Biochemist: Which surface does this nanobody cover on its target, the DUF4259 domain-containing protein from Planctomycetaceae?

Structural biologist: A patch of helices and neighbouring loops. Every structure and every effect on binding here is a computed prediction, not a measurement.

Biochemist: The target sequence is: MGAWGYNTFEDDSTCDWAYDLYTAKNTVQFLRESLTPEDSDDYLEYDDCCSILGAAETVYSLLFEVRDSPPVEFQEWVQNHRGLDVTDLKPVCVLGLNRVLSKNSELNELWSENSTEYPEWKGNIERMIHAFNA

The starting nanobody, numbered sequentially rather than by an antibody scheme, is: DVQLVESGGGLVQAGGSLGLSCAASGTSAGINLRGWYRQAPGKQREMVATSLTADFADYADSAKGRFTISRDNAKNTVYLQMNSLKPEDTAVYYCNYLVVDSAVSVDNYWGQGTQVTVSS

Folding the sequences together gives this model.
């Protein structure tokens, strides 16, 4: 458990994922793969959940706005990639985020035990889902 | 190639009930999220309910406690039972399937919509 807050990039695993984003050769393909981890049983392990969240937050930032003061490197990355067309990723973001919020999600399981911060964590994710569905 | 056909819409008095059904033809292999969305005149389309598995569903606040989504994987069908209907539920209701078609591709299928009209 490497989270220090309920925002997407306030987690060690998500920040490690972001490093892979910054060096990706085919960004759209990398985002698509991150949103659909190849684990064929329906259970999402912690790192897969973080990859989905990181990728969905990236798509959200590119389409709408950067949220919650993420690391400066991420903010600069978004600025440098504003021309990237990620509209086709909205449905896969909705699917992935629903998987993260399901009972077969290690991250949801862990956050649900924190009654104080769980509504904030879940609410941040739900706001992305609603924006992608608009 | 999946085609979605909604049924069950119509005119109902406030306080009444309707059941919507959406049958998918063709294959829906892989992970799929099935859902119901609605669009009232002059408004944006909004999520009403989604079902990831038989045991997991999510609902818009406006639907909680009144609507129930369910699915039948053998029939490749999703249902929406709507109880305690209100005039503000009047809208075209669309079913939606999000289906993993390849390792990194999600296909987004929409029905043509079915009208639900709730009279006061």
């Amino acid at each position: 458990m490497g989270a220090w807050g309920y925002n997407t990039f306030e987690d060690d695993s998500t920040c490690d994922w972001a490093y892979d984003l910054y060096t990706a050769k085919n960004t759209v393909q990398f985002l698509r793969e991150s949103l659909t981890p190849e684990d064929s049983d329906d259970y999402l392990e912690y790192d897969d959940c973080c990859s989905i969240l990181g990728a969905a937050e990236t798509v959200y930032s590119l389409l709408f706005e950067v949220r919650d003061s993420p690391p400066v490197e991420f903010q600069e990355w978004v600025q440098n990639h504003r021309g990237l067309d990620v509209t086709d990723l909205k449905p896969v973001c909705v699917l992935g985020l629903n998987r993260v919020l399901s009972k077969n999600s290690e991250l949801n399981e862990l956050w649900s035990e924190n009654s104080t911060e769980y509504p904030e964590w879940k609410g941040n994710i739900e706001r992305m889902i609603h924006a992608f569905n608009a | 190639d999946v085609q979605l056909v909604e049924s069950g819409g119509g005119l109902v008095q406030a306080g009444g009930s309707l059941g919507l059904s959406c049958a998918a033809s063709g294959t829906s292999a892989g992970i799929n999220l099935r859902g119901w969305y609605r669009q009232a005149p002059g408004k944006q389309r909004e999520m009403v309910a989604t079902s990831l598995t038989a045991d997991f569903a999510d609902y818009a606040d406006s639907a909680k406690g009144r609507f129930t989504i369910s699915r039948d994987n053998a029939k490749n069908t999703v249902y929406l039972q709507m109880n305690s209907l209100k005039p503000e539920d009047t809208a075209v209701y669309y079913c939606n399937y999000l289906v993993v078609d390849s390792a990194v591709s999600v296909d987004n299928y929409w029905g043509q919509g079915t009208q639900v009209t709730v009279s006061s």

Each mutant is compared with the parent, the best design so far. Does I31E in CDR1 with D55Q in CDR2 gain or lose affinity?

Structural biologist: It is predicted to lose affinity. Neither parent nor mutant can be placed reliably on the target, so contacts cannot say why.

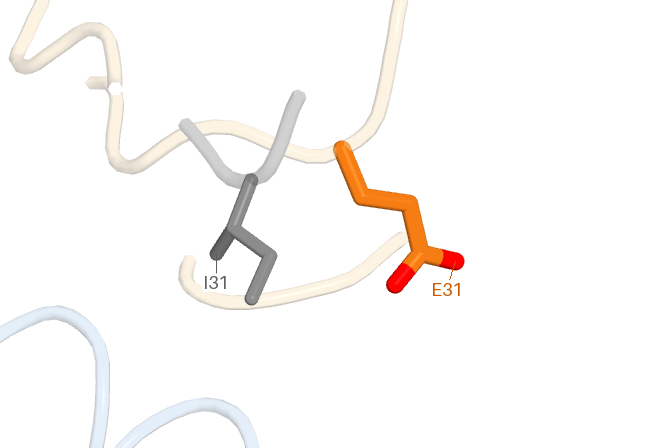
I31E, with no target residue close enough to draw; close-ups show old side chains in gray, new ones in orange and target residues in blue. Only one of the repeated predictions is pictured each time, with dashes for its possible hydrogen bonds; the text counts only contacts that most of the models share.

Biochemist: With F56T in CDR2, is the complex more or less stable?

Structural biologist: Less stable, by prediction. An aromatic ring gives way to a small polar group, but the docking remains too uncertain to interpret.

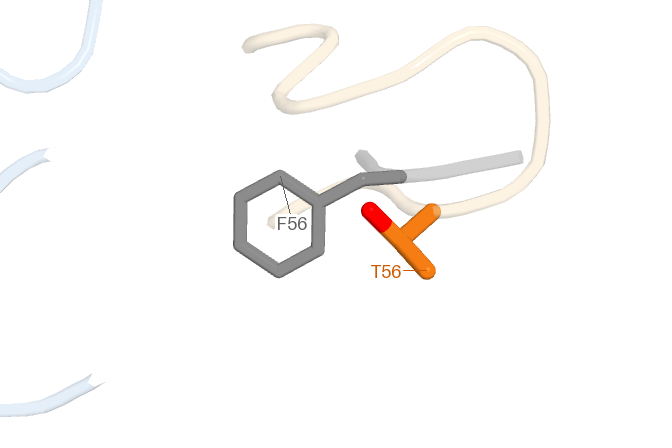
F56T, with no target residue close enough to draw.

Biochemist: How do L52F in CDR2 and S105Y in CDR3 change affinity?

Structural biologist: They probably leave predicted affinity unchanged. Two added aromatics fail to settle the nanobody's position, and the parent stays.

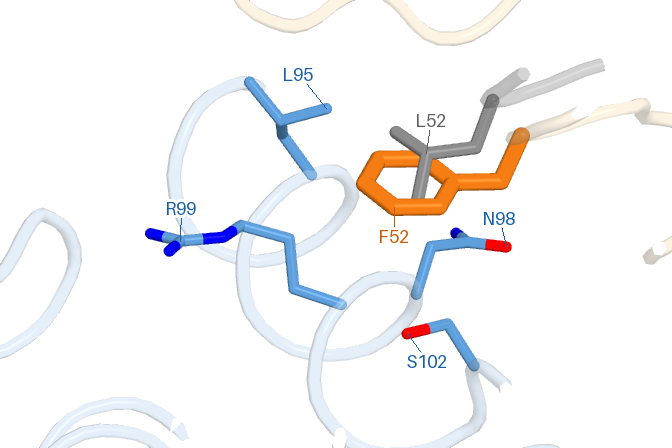
L52F with target Leu95, Asn98, Arg99 and Ser102.

Biochemist: What's A103R in CDR3 likely to do to binding?

Structural biologist: It is expected to enhance it greatly, and this becomes the parent. The nanobody now has a well-defined position, though Arg103 makes no consistent target contact that would explain the gain.

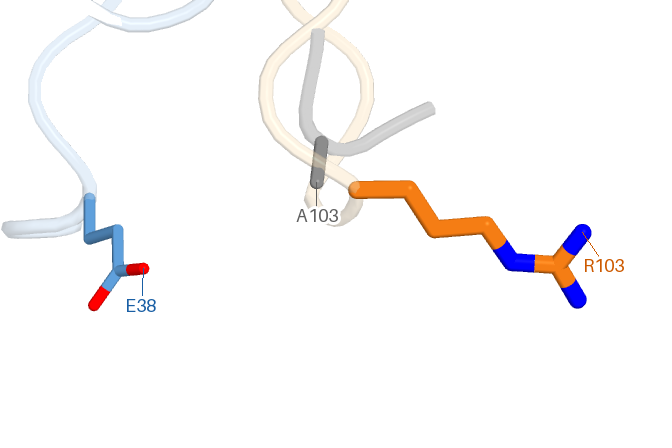
A103R with target Glu38.

Biochemist: Does N108I in CDR3 gain or lose affinity?

Structural biologist: It loses a great deal of predicted affinity. Asn108 only grazes target Pro91, yet with isoleucine the docking becomes uncertain. So light a contact hardly explains that.

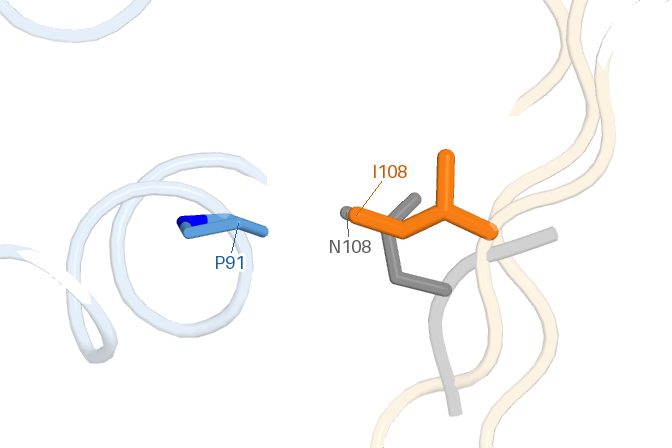
N108I with target Pro91.

Biochemist: Would L98Y in CDR3 make the complex more or less stable?

Structural biologist: Far less stable, as modelled. The binder's Leu98 rests against target Pro91 and Leu95, whereas the mutant has no dependable placement. Tyrosine may be too bulky or polar for that hydrophobic spot.

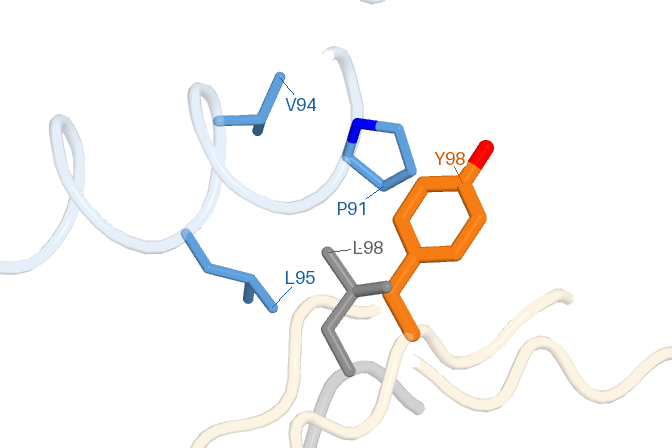
L98Y with target Pro91, Val94 and Leu95.

Biochemist: How do S105D and N108T, both in CDR3, change affinity?

Structural biologist: Predicted affinity falls sharply. Ser105 brushes target Arg32 and Asn108 brushes target Pro91, but neither replacement holds a contact. The nanobody shifts, losing the hydrogen bond from its framework Tyr37 to target Asn133, and the packing of its Phe56 and Leu98 against target Asn98 and Leu95, respectively.

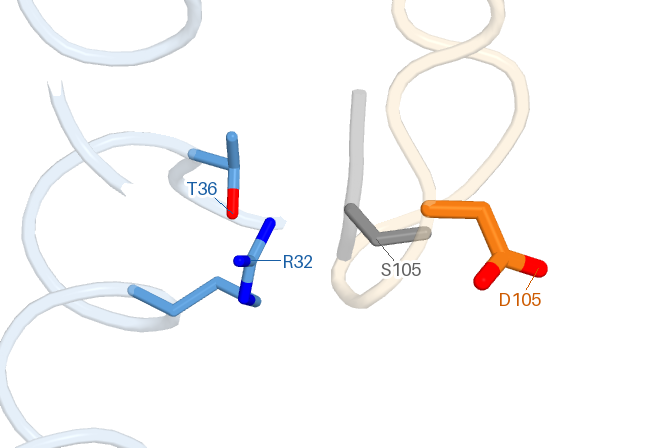
S105D with target Arg32 and Thr36.

Biochemist: What are L98I and S105G likely to do to binding?

Structural biologist: They are expected to diminish it greatly. Leu98's hydrophobic packing and Ser105's light touch give way to an uncertain arrangement. Altered branching or a more flexible CDR3 could be responsible, but this pair cannot separate them.

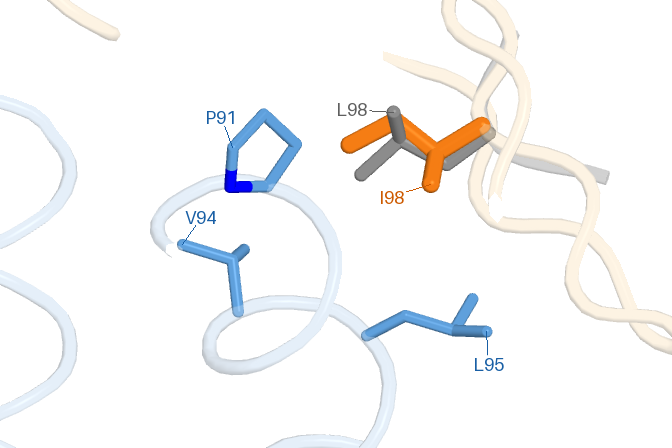
L98I, overlaid on the parent's pose, with target Pro91, Val94 and Leu95.

Biochemist: Does I31K in CDR1 gain or lose affinity?

Structural biologist: It loses heavily in the prediction. Ile31 lies against target Asp42 and Arg99. Lysine keeps those contacts and adds salt bridges to target Asp39 and Asp42, but brings its positive charge near Arg99, while binder Leu98 loses target Leu95. Repulsion and lost packing may outweigh the salt bridges.

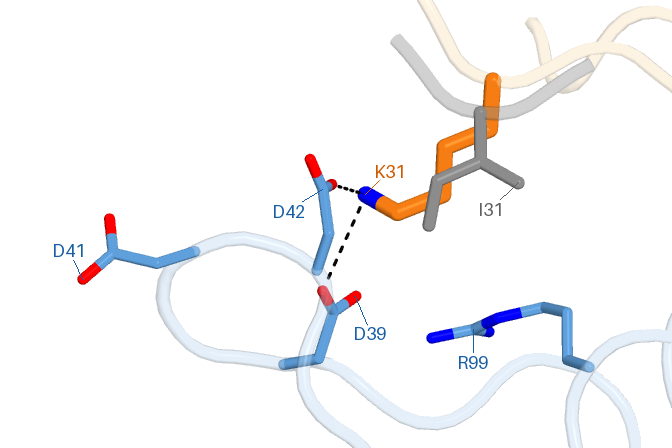
I31K with target Asp39, Asp41, Asp42 and Arg99.

Biochemist: With T50S and F56V in CDR2, is the complex more or less stable?

Structural biologist: It is computed to be much less stable. In the parent, Thr50 skims target Asn98, and Phe56 covers target Asn98 and Leu101. With both side chains trimmed, no reliable placement emerges, perhaps because too little packing surface remains.

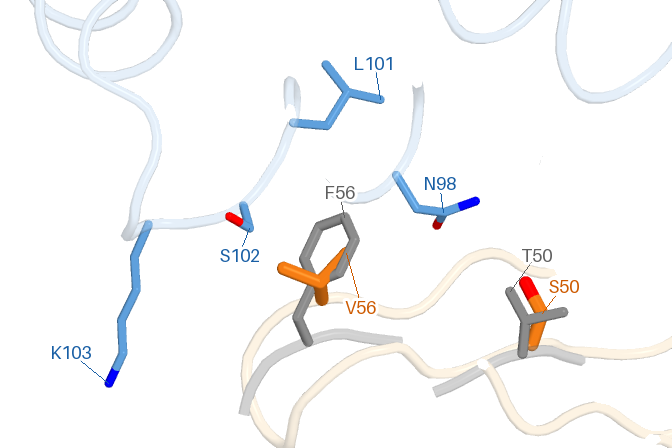
F56V and T50S with target Asn98, Leu101, Ser102 and Lys103.

Biochemist: How does V100L in CDR3 change affinity?

Structural biologist: It probably raises it, by prediction, and this becomes the parent. Val100 sits against target Leu95, whereas the longer leucine meets target Thr36. Reaching that loop may compensate for binder Leu33 and Leu98 both losing contact with target Leu95.

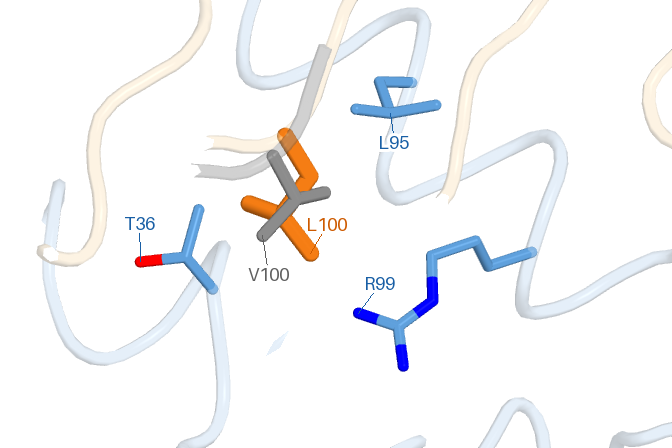
V100L with target Thr36, Leu95 and Arg99.

Biochemist: What's F56V with V104G in CDR3 likely to do to binding?

Structural biologist: Modelled binding diminishes greatly. Phe56's packing against target Asn98 and Leu101 is exchanged for valine's against target Ser102 and Lys103. Val104 leans on target Thr36, while glycine forms a backbone hydrogen bond to it. This mutant alone cannot assign the blame.

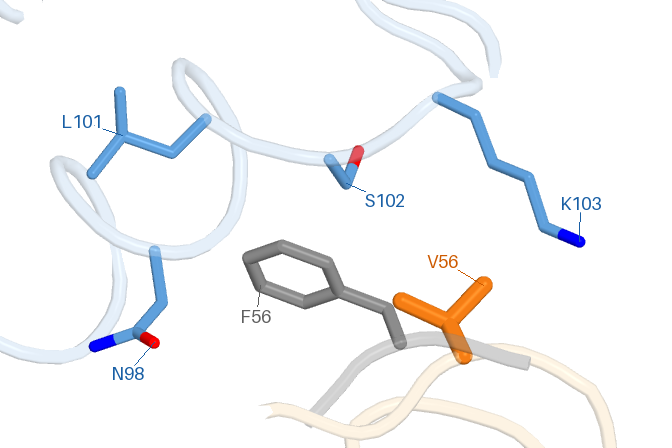
F56V with target Asn98, Leu101, Ser102 and Lys103.

Biochemist: Does V104G with A57T in CDR2 gain or lose affinity?

Structural biologist: It gains predicted affinity, and both replacements carry forward. Gly104 again trades packing for a backbone hydrogen bond to target Thr36. Neither Ala57 nor Thr57 consistently touches the target, and binder Asp55 loses its salt bridge to target Lys103. Since both mutants share V104G, F56V looks the likelier cause of the previous loss, though credit for this gain remains unassigned.

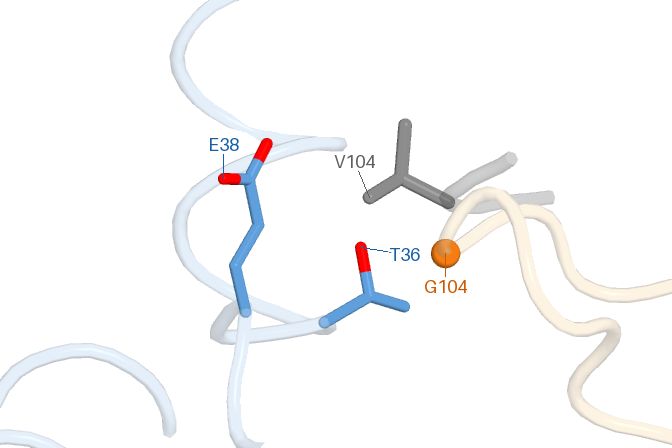
V104G with target Thr36 and Glu38.

Biochemist: Would L33I in CDR1 with G104P make the complex more or less stable?

Structural biologist: Far less stable, as predicted. The parent's Leu33 rests on target Asn98 and its Gly104 hydrogen-bonds to target Thr36, but the mutant cannot be placed reliably. Proline restricts the backbone and lacks an amide hydrogen, which could disrupt that bond, although isoleucine may also contribute.

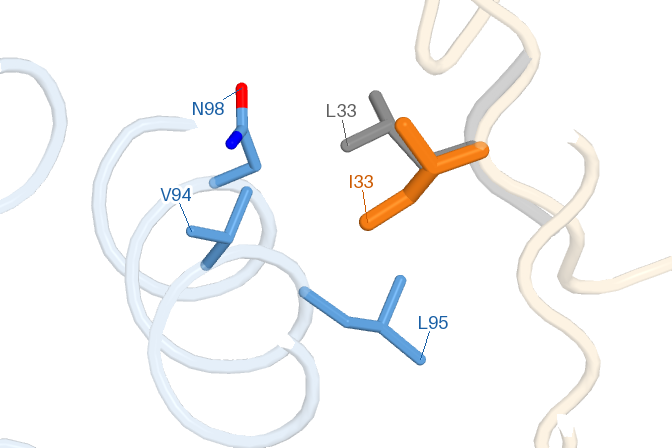
L33I, overlaid on the parent's pose, with target Val94, Leu95 and Asn98.

Biochemist: How do D58N in CDR2 and D101I in CDR3 change affinity?

Structural biologist: Computed affinity rises, and both join the parent. Asn58 gives up Asp58's hydrogen bond to target His130, and position 101 has no lasting contact either way. However, binder Arg103 now packs against target Glu33 and makes a backbone hydrogen bond to target Glu38. Shedding two negative charges may suit this acidic target.

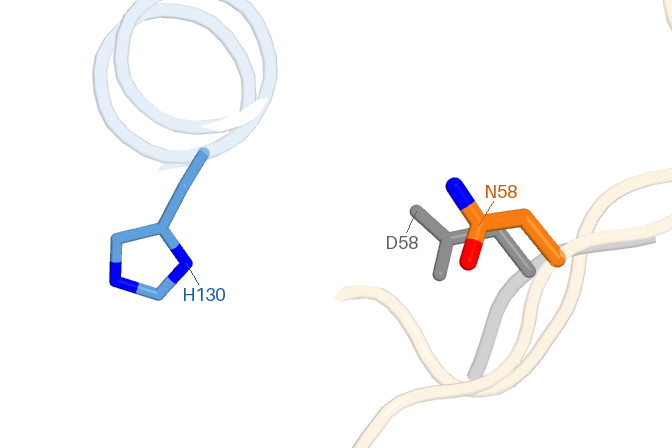
D58N with target His130.

Biochemist: What are G30K in CDR1 and N108E in CDR3 likely to do to binding?

Structural biologist: Likely nothing, by prediction, so the parent stays. Gly30 has no regular contact, and lysine only grazes target Asp41 and Asp42. Glu108 sits against target Pro91 as Asn108 now does, and binder Leu98 regains target Leu95 without evident benefit.

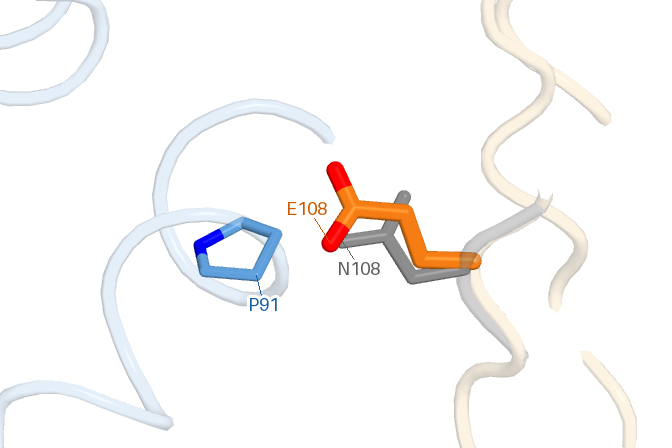
N108E with target Pro91.

Biochemist: Does F56T with L98I gain or lose affinity?

Structural biologist: Neither; predicted affinity is about conserved, and the parent stays. Phe56 covers target Asn98, Leu101 and Ser102, while threonine keeps only Ser102. Ile98 keeps Leu98's contact with target Pro91 and swaps target Val94 for Leu95. Binder Leu33 and Asp55 gain packing against target Val94 and Lys103, respectively, which may compensate. Both replacements appear in earlier losing mutants, so context seems to matter.

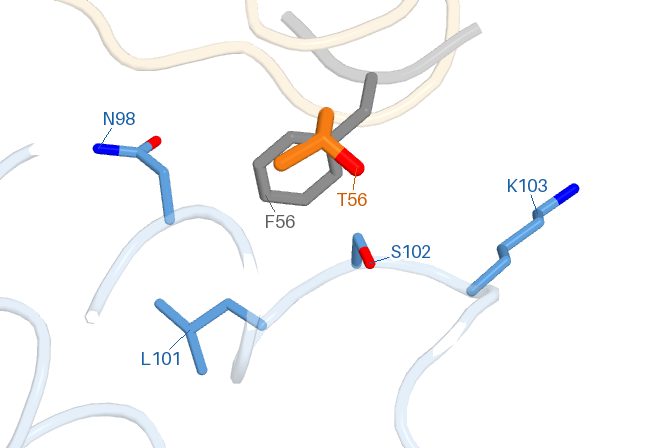
F56T with target Asn98, Leu101, Ser102 and Lys103.

Biochemist: With D55L in CDR2 and L100E in CDR3, is the complex more or less stable?

Structural biologist: Much less stable, as modelled. The parent's Asp55 just reaches target Lys103 and its Leu100 rests on target Thr36, while the mutant's docking is uncertain. Putting a charge at a packing position may be costly, as may removing one near the lysine.

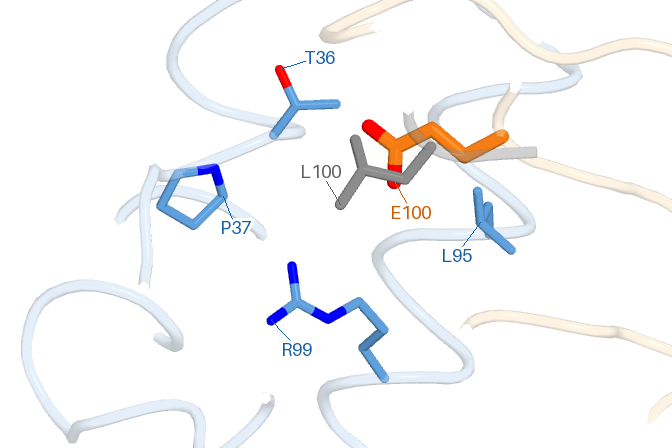
L100E with target Thr36, Pro37, Leu95 and Arg99.

Biochemist: Which design is best overall?

Structural biologist: The one carrying A57T, D58N, V100L, D101I, A103R and V104G, predicted to bind far better than the start, with a confidently modelled interface. Its sequence is: DVQLVESGGGLVQAGGSLGLSCAASGTSAGINLRGWYRQAPGKQREMVATSLTADFTNYADSAKGRFTISRDNAKNTVYLQMNSLKPEDTAVYYCNYLVLISRGSVDNYWGQGTQVTVSS

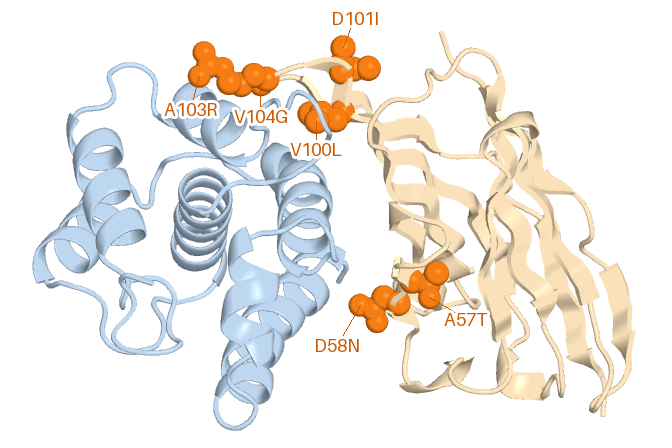
The final complex, with the target pale blue, the binder pale orange and side chains that differ from the start as orange spheres.

Biochemist: So what does this target want from a binder?

Structural biologist: The predictions favor mostly hydrophobic packing across its helices. In CDR3, Leu98, Val106 and the polar Asn108 cover target Pro91, Val92, Val94 and Leu95. Binder Leu33, Leu52 and Phe56 gather around target Asn98, and binder Ile31 meets target Asp42 and Arg99. Framework Tyr37 and Met47 contact target Asn133, the tyrosine adding a hydrogen bond.

Along the target's stretch from Glu33 to Glu38, they favor a CDR3 with leucine at 100 for packing, arginine at 103 and glycine at 104, the latter two making backbone hydrogen bonds.

They disfavor lysine at binder position 31 despite its salt bridges, tyrosine at 98 and isoleucine at 108. Valine at 56, glutamate at 31 or 100 and proline at 104 also look risky, though each appears only alongside another replacement.